Student: The target is RNA polymerase sigma-70 from Xanthomonadales, possibly a single domain: MTGAPRQPMDTTVPIEDERQAFAKQLQAHHGIVATVAASYCRDPDDRADLAQEIAIQLWRAWPKYDPARRFSTWMYRIALNVAISAVRNAAHRHRHAVRFDEALHDVEDPAPNDPQAEQQVRALHRFIHAQAPLDRALLLLYLDDRSHREMAEILGLSETNVATKISRLRQRIRNEL

The starting minibinder is: MSYRQRVFYYKILIWLLEGQLGEMIRSGEASREEQERVARQIEAAERRLAEAARRLAEAERRQ

The two are predicted to dock like this:
């Protein structure tokens, strides 16, 4: 039997407003999610799945986001943690009730006409995917012009450790190519 | 390979080549011809990076 119907709290409007605010931020920084997914997954379907998982985890963490901290730093911390965890655990993601389509597409390039350049890029791609997930994250952040301090904050390393790891990573890539 | 992946890998390639050229210049052991060859490789990679970035921006505008 019904007691008086529970009047819905007026939370639906704030939740939808929060989703719109989050979607704007996700769109404004769309490159971060897509780039992390592309750096960790070779297969287009796996990239799309990882990008969605990252977006969902960002949404779940959104109420705890501290506006005193840079949004891009917060995004990288969550995105890279999700990607590294996915690679280490070989986890498969489930379809999500909420989908975030904001700039998460990653478009395949048809075969390019330059075989020599393509050979160099394929060799590099193969080598990078053989590296530890943390080293991949380090390289991605370095090439996105993140300071050593920001990289250390994102990855939970010291600035000295970041500098040493970058130097060693460059040497390893050079030696193998 | 996606355009986004090509942007990432061309950035890595340029980073490696610039380091190689810098070492060749500092050591003085590489001939001028060798230095110019690496410089041309950097320029070619930069053109390919620019093309991949342009295609990526075009693809993202369609979203």
């Amino acid at each position: 039997m019904t007691g008086a119907p529970r009047q819905p709290m007026d939370t639906t409007v704030p939740i939808e407003d929060e989703r719109q605010a989050f979607a704007k931020q996700l769109q404004a920084h769309h490159g971060i999610v897509a780039t992390v997914a592309a750096s960790y997954c070779r297969d287009p379907d796996d990239r799309a799945d990882l990008a969605q998982e990252i977006a969902i985890q960002l949404w779940r963490a959104w109420p705890k986001y501290d506006p005193a901290r840079r949004f891009s730093t917060w995004m990288y911390r969550i995105a890279l943690n999700v990607a590294i965890s996915a690679v280490r655990n070989a986890a498969h993601r489930h379809r999500h009730a909420v989908r975030f389509d904001e700039a998460l597409h990653d478009v395949e390039d048809p075969a390019p006409n330059d075989p020599q350049a393509e050979q160099q890029v394929r060799a590099l791609h193969r080598f990078i995917h053989a590296q530890a997930p943390l080293d991949r994250a380090l390289l991605l952040l370095y090439l996105d012009d993140r300071s050593h301090r920001e990289m250390a904050e994102i990855l939970g390393l010291s600035e000295t450790n970041v500098a040493t790891k970058i130097s060693r990573l460059r040497q390893r890539i050079r030696n193998e190519l | 390979m996606s355009y986004r992946q090509r942007v990432f890998y061309y950035k890595i390639l340029i980073w490696l080549l610039e380091g190689q050229l810098g070492e060749m210049i500092r050591s003085g052991e590489a001939s001028r011809e060798e230095q110019e060859r690496v410089a041309r490789q950097i320029e070619a990679a930069e053109r390919r990076l620019a093309e991949a970035a342009r295609r990526l921006a075009e693809a993202e505008r369609r979203q």

Where do they meet?

Tutor: The binder's first helix lies along a hydrophobic target surface including Val121, Leu124, Ile128, Leu139 and Leu143. Its N-terminus and second helix meet an acidic target loop carrying Asp106, Asp109 and Asp114. All structures and binding outcomes here are computed, not measured. Each variant is compared with the template, the best design so far.

Student: Is R6L+F8M a gain or a loss for binding?

Tutor: A predicted loss. Leucine gives up binder Arg6's salt bridges to target Asp109 and Glu118. Methionine only grazes target Leu140 and Leu143, where the Phe8 ring rested, and the binder shifts. Either mutation could be responsible.

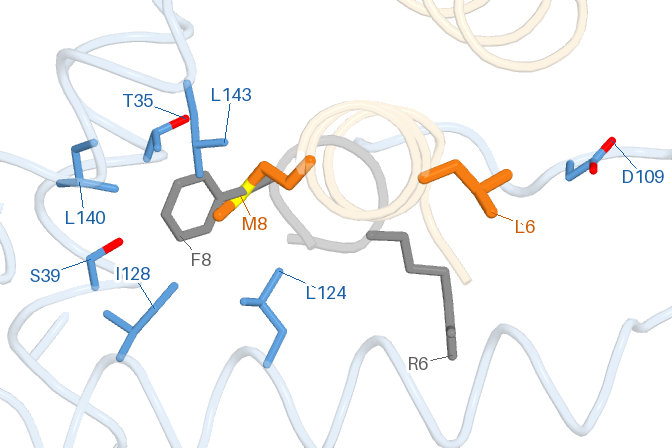
R6L+F8M near target Asp109, Leu140 and Leu143, with old side chains gray, new ones orange and target residues blue. Throughout, dashed lines are the polar contacts of just the one model drawn; some don't hold up in repeat predictions, and the text doesn't count them.

Student: Suppose someone swaps in Q5M+L13F. Is that an upgrade?

Tutor: No, a predicted downgrade, with no reliable placement of the binder. Its Gln5 hydrogen-bonds to target Arg47 and the backbone of Ala38 and Cys41, which methionine cannot replicate. Phenylalanine also adds bulk where Leu13 brushes target Gln120 and Leu124.

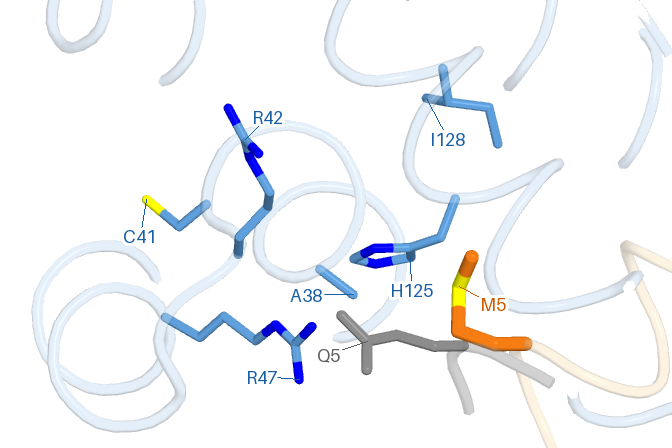
Q5M beside target Ala38, Cys41 and Arg47.

Student: Would you keep Q5L+I12Y or drop it?

Tutor: Drop it; predicted binding suffers badly, and no convincing pose emerges. Binder Ile12 nestles among target Leu124, Ile128, Leu139 and Leu143, probably too tight and oily a spot for tyrosine. Leucine also removes Gln5's polar group.

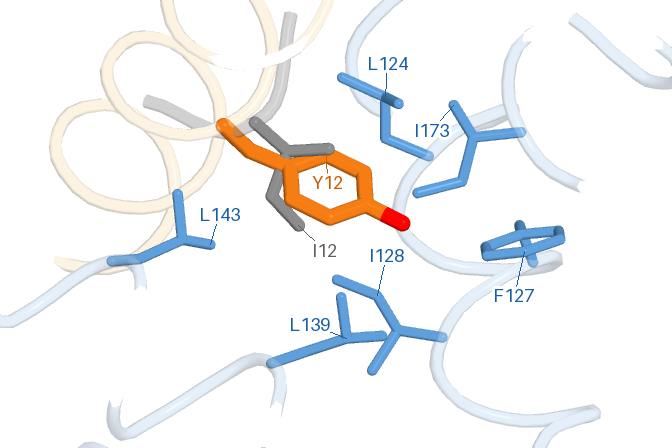
I12Y among target Leu124, Ile128, Leu139 and Leu143.

Student: Rate L13N+R48N: helps, hurts or neutral?

Tutor: It hurts, as modelled. Binder Arg48 pairs with target Asp114 and touches Ala117, while Leu13 lies at the hydrophobic surface's edge. Neither short, polar asparagine finds a lasting partner, and the binder moves.

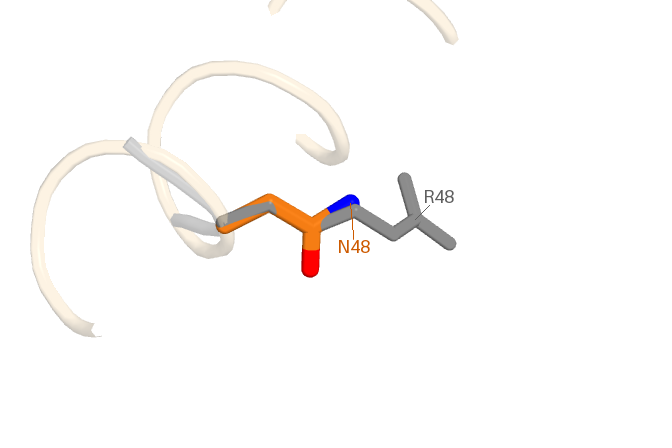
R48N, with the old binder overlaid on the new pose and no target residue close enough to draw.

Student: Does binding drop with Y9F+Q63A?

Tutor: Yes, it is predicted to drop. Phenylalanine preserves binder Tyr9's packing against target Val121, Leu124, His125 and Ile128, but lacks the hydroxyl that bonds to His129. Alanine removes only Gln63's faint contact with target Ala103 and His105.

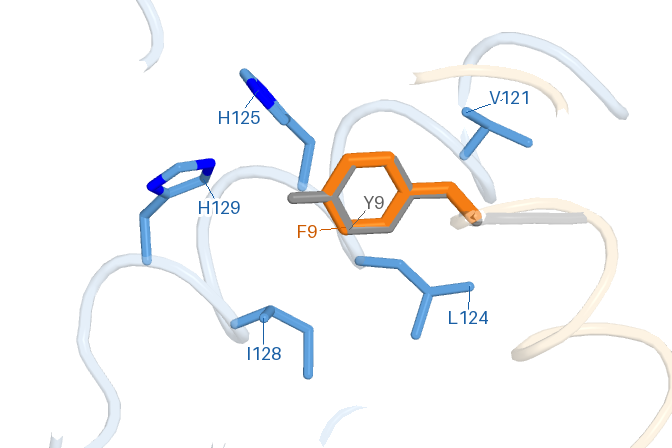
Y9F beside target Val121, Leu124, His125, Ile128 and His129.

Student: Weaker or stronger with F8L+K11F?

Tutor: Much weaker in the prediction, with no dependable pose. Leucine offers target Leu140 and Leu143 less surface than binder Phe8 does, and a ring replacing Lys11, which skims Leu143, may crowd that same area.

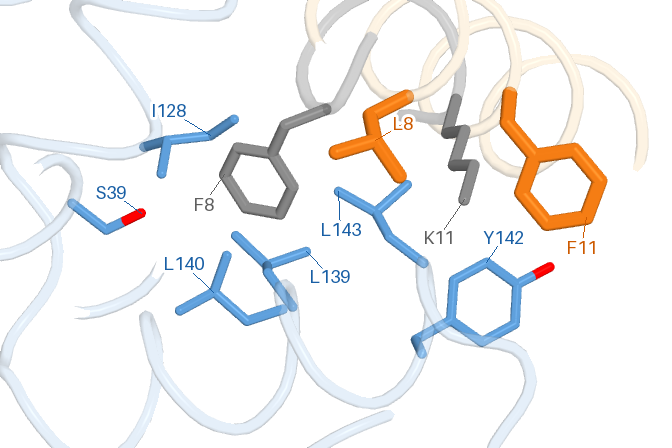
F8L+K11F near target Leu140, Tyr142 and Leu143.

Student: Gain or loss for Y9L+A59Q?

Tutor: A predicted gain, so this becomes the template. Binder Leu9 retains target Val121, Leu124 and His125 while releasing Ile128 and His129, so that hydroxyl bond appears dispensable. Gln59 loses alanine's contact with target Val107 and makes no stable replacement here. The contacts don't readily explain the improvement.

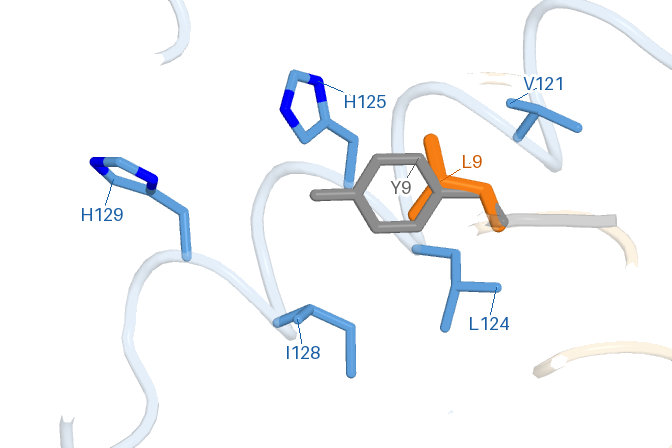
Y9L beside target Val121, Leu124 and His125.

Student: Would R6Q+E23Q be an upgrade?

Tutor: No, a large predicted downgrade. Two salt bridges disappear: binder Arg6 to target Glu118, and binder Glu23 to target Arg174. Neutral Gln6 merely brushes target Asp109, and escaping the positive charge of nearby Arg122 apparently doesn't compensate.

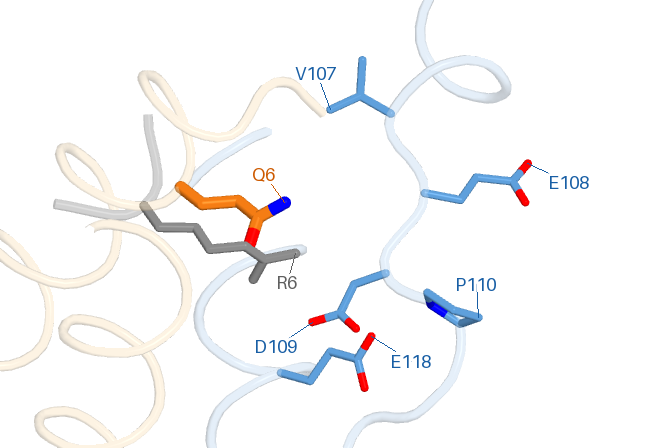
R6Q near target Asp109 and Glu118.

Student: Keep or drop S2Q+E23D?

Tutor: Drop it; modelled binding falls sharply. Yet binder Asp23 still pairs with target Arg174, and Gln2, like serine, only grazes target Arg47. Binder Met1, Arg4 and Gln5 lose hydrogen bonds, hinting at an unsettled N-terminus, but the size of the fall is unexplained.

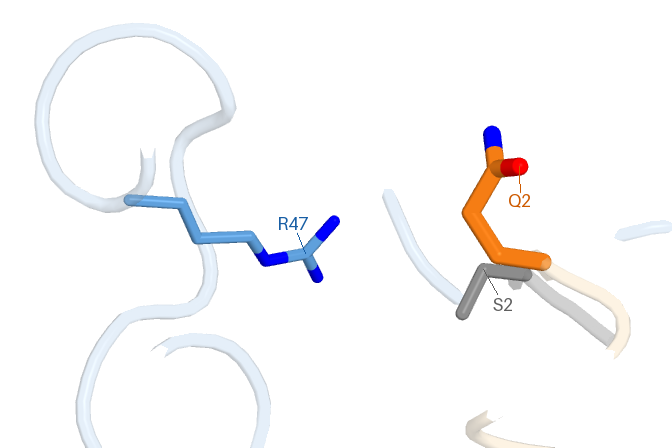
S2Q near target Arg47.

Student: How do you rate S2T+I12V?

Tutor: It helps predicted binding, and both mutations enter the template. Binder Thr2 lies against target Asp106, Val107 and Glu108, contacts that serine lacks in the previous template, and binder Arg4 regains its salt bridge to Asp106. Val12 keeps isoleucine's four hydrophobic partners with one carbon fewer, so a small branched side chain seems sufficient.

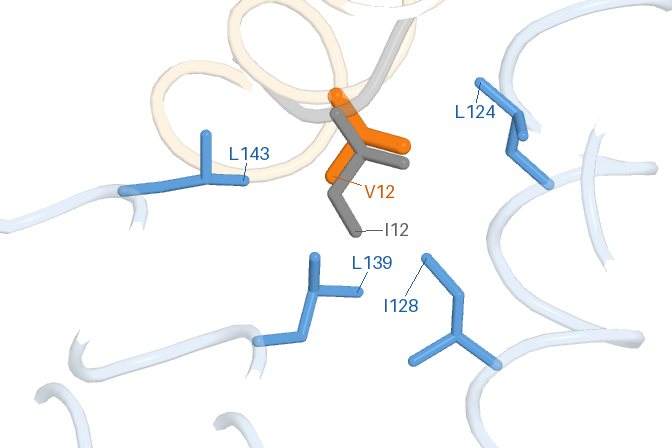
I12V among target Leu124, Ile128, Leu139 and Leu143.

Student: Does L16V+R48I make binding drop?

Tutor: No, it climbs in the prediction, giving a new template. Leu16 touches target Ile173, whereas the shorter Val16 also reaches Arg174 and Leu177, perhaps by letting the helix settle closer. Binder Ile48 forfeits the salt bridge but rests on target Pro112 and Asp114. Binder Tyr10 also gains a hydrogen bond to target Glu118. Neither mutation can take sole credit.

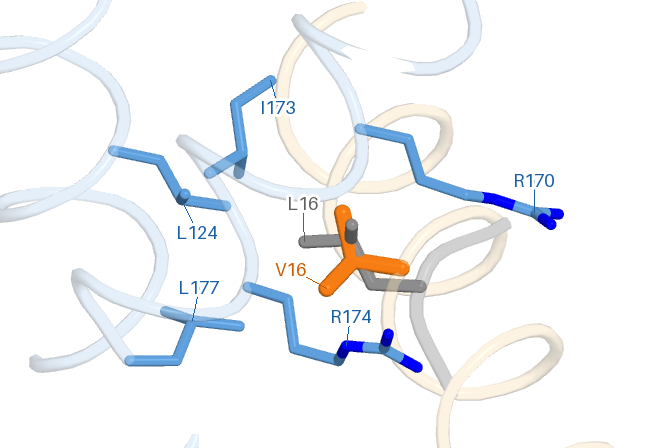
L16V beside target Ile173, Arg174 and Leu177.

Student: Weaker or stronger with Q5D+Q59E?

Tutor: Neither, as computed, so the template stays. Binder Asp5 turns a faint contact with target Arg47 into a salt bridge. But Gln59 by now hydrogen-bonds to target Asp106 and the Val107 backbone, and glutamate loses both bonds. The effects may cancel.

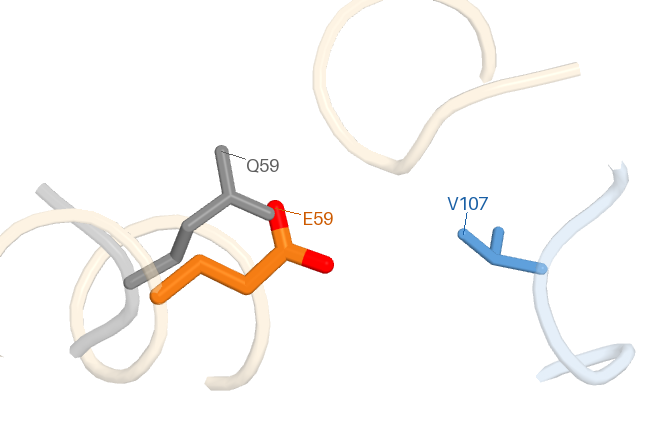
Q59E near target Val107, with the old binder overlaid on the new pose.

Student: Is R4P+L9M a gain or a loss?

Tutor: Seemingly neither; a predicted wash, and not carried forward. Proline sacrifices binder Arg4's salt bridge to target Asp106 but sits against Gly31 and Ala34, and the start of a helix often tolerates it. Binder Met9 keeps leucine's partners and adds target Ile128.

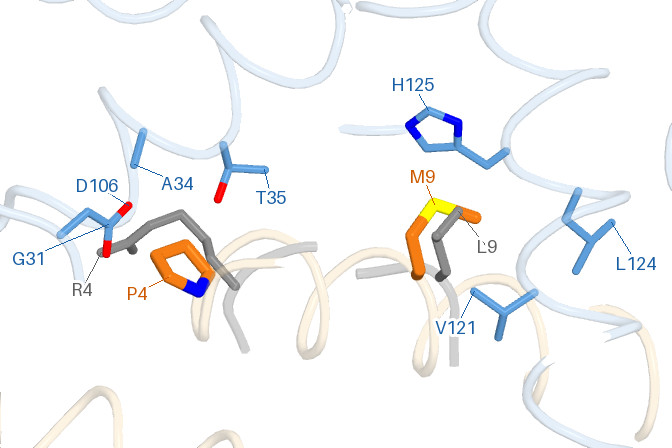
R4P+L9M near target Gly31, Ala34, Asp106, Val121 and Leu124.

Student: Suppose we swap in R6E+K11Y. An upgrade?

Tutor: No, a steep predicted downgrade, leaving no trustworthy pose. Binder Arg6 bridges target Asp109 and Glu118, both of which should repel glutamate. Tyrosine also puts a bulky ring where Lys11 leans on target Leu143.

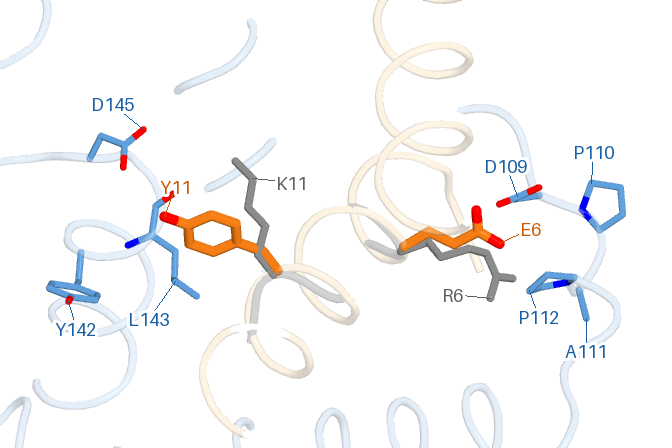
R6E+K11Y near target Asp109, Tyr142 and Leu143, with the variant overlaid on the template's pose.

Student: Would you keep Q5F+K11P?

Tutor: Drop it; expected binding suffers greatly. Binder Phe5 packs against target Thr35, Ala38 and His125 more than glutamine does, but Pro11 loses lysine's contact with target Leu143. Mid-helix, proline also removes a backbone hydrogen bond and may distort the main binding helix.

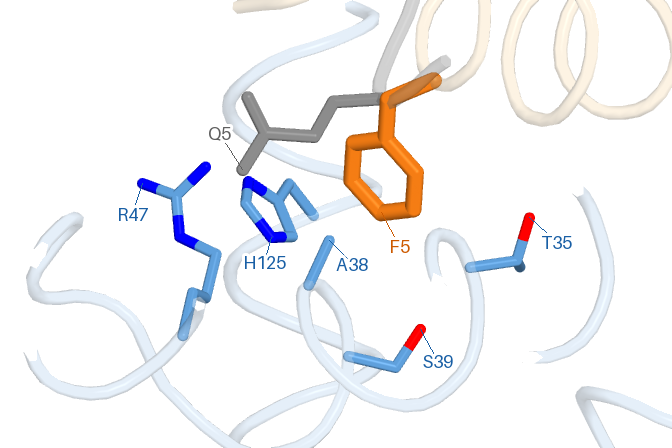
Q5F beside target Thr35, Ala38 and His125.

Student: Does Y3Q+L9F help, hurt or do neither?

Tutor: It hurts, by prediction. Gln3 still touches target Asp109 but loses Tyr3's packing and backbone hydrogen bond with Val107. Binder Phe9 adds target Ile128 to leucine's partners, yet both variants carrying it fare poorly, so the ring may fit less comfortably.

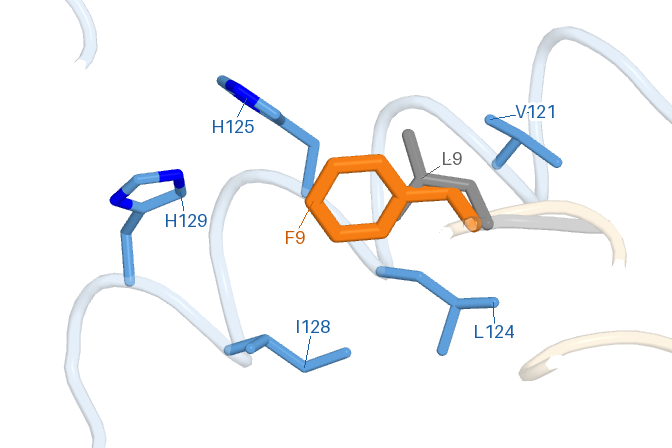
L9F beside target Val121, Leu124, His125 and Ile128.

Student: Judge W15M+E23Q: does binding drop?

Tutor: No, it holds about steady in the model, and the template stands. Methionine keeps binder Trp15's contacts with target Leu139, Tyr142 and Arg170, though not Leu143 or Ile166. Binder Glu23 only skims target Arg174 in this template, so glutamine has little to lose. That points tentatively to R6Q as the costlier half of R6Q+E23Q.

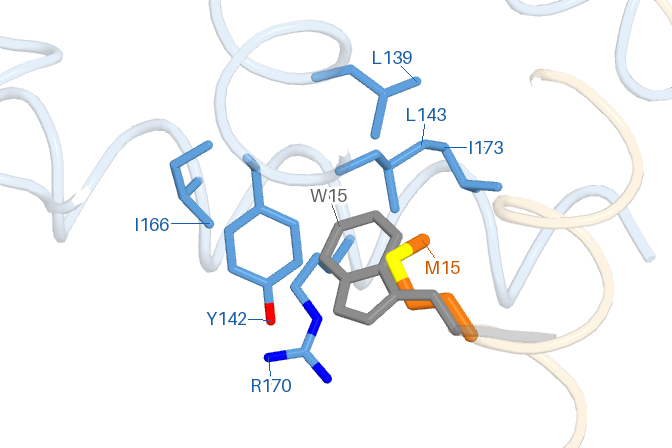
W15M beside target Leu139, Tyr142, Leu143, Ile166 and Arg170.

Student: Weaker or stronger with Y10E+Q59E?

Tutor: Predicted weaker. Binder Tyr10 covers target Ala117 and Val121 and hydrogen-bonds to Glu118, while glutamate only brushes Val121. Binder Glu59 again loses glutamine's hydrogen bonds. Both mutations bring negative charge toward an already acidic region.

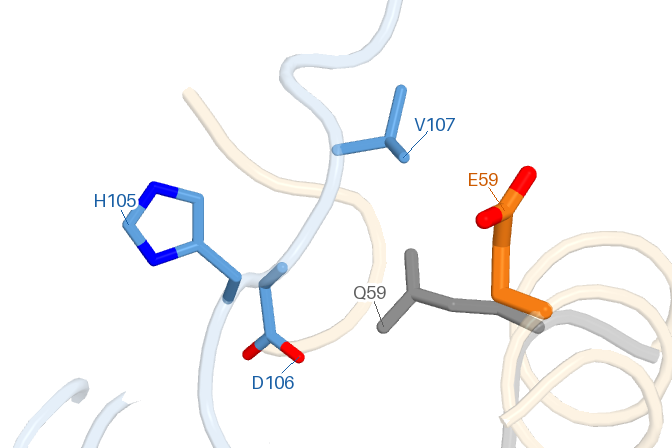
Q59E near target His105, Asp106 and Val107.

Student: Which design is best overall?

Tutor: The one carrying S2T+Y9L+I12V+L16V+R48I+A59Q, with a confidently modelled interface and far better predicted binding than the start: MTYRQRVFLYKVLIWVLEGQLGEMIRSGEASREEQERVARQIEAAERILAEAARRLAEQERRQ

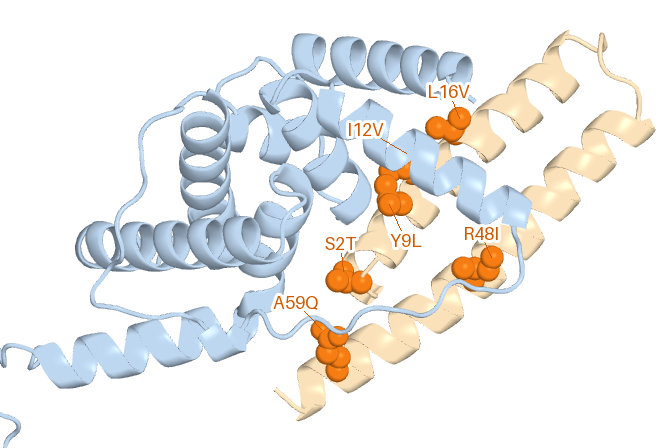
The final complex, with the target pale blue, the binder pale orange and side chains that differ from the start as orange spheres.

Student: So what does this target want from a binder?

Tutor: Mutations come in pairs, so lessons about single positions are inferences. The predictions favor compact hydrophobic side chains along the binder's first helix: Leu9, Val12 and Val16, spanning the target from Val121 and Leu124 to Ile173 and Leu177. Beside them, they favor Phe8 against target Leu140 and Leu143, and Trp15 against Tyr142 and Arg170. Methionine seems tolerated at 9 and 15.

Facing the target's acidic loop and Glu118, they favor positive Arg6, since every variant replacing it does worse. Binder Tyr10 and Gln59 supply hydrogen bonds without negative charge, while Thr2, Tyr3 and Ile48 pack against the loop.

They disfavor hydrophobic replacements at binder position 5, an aromatic ring or proline at 11, tyrosine at 12, and glutamate at 6 or 10.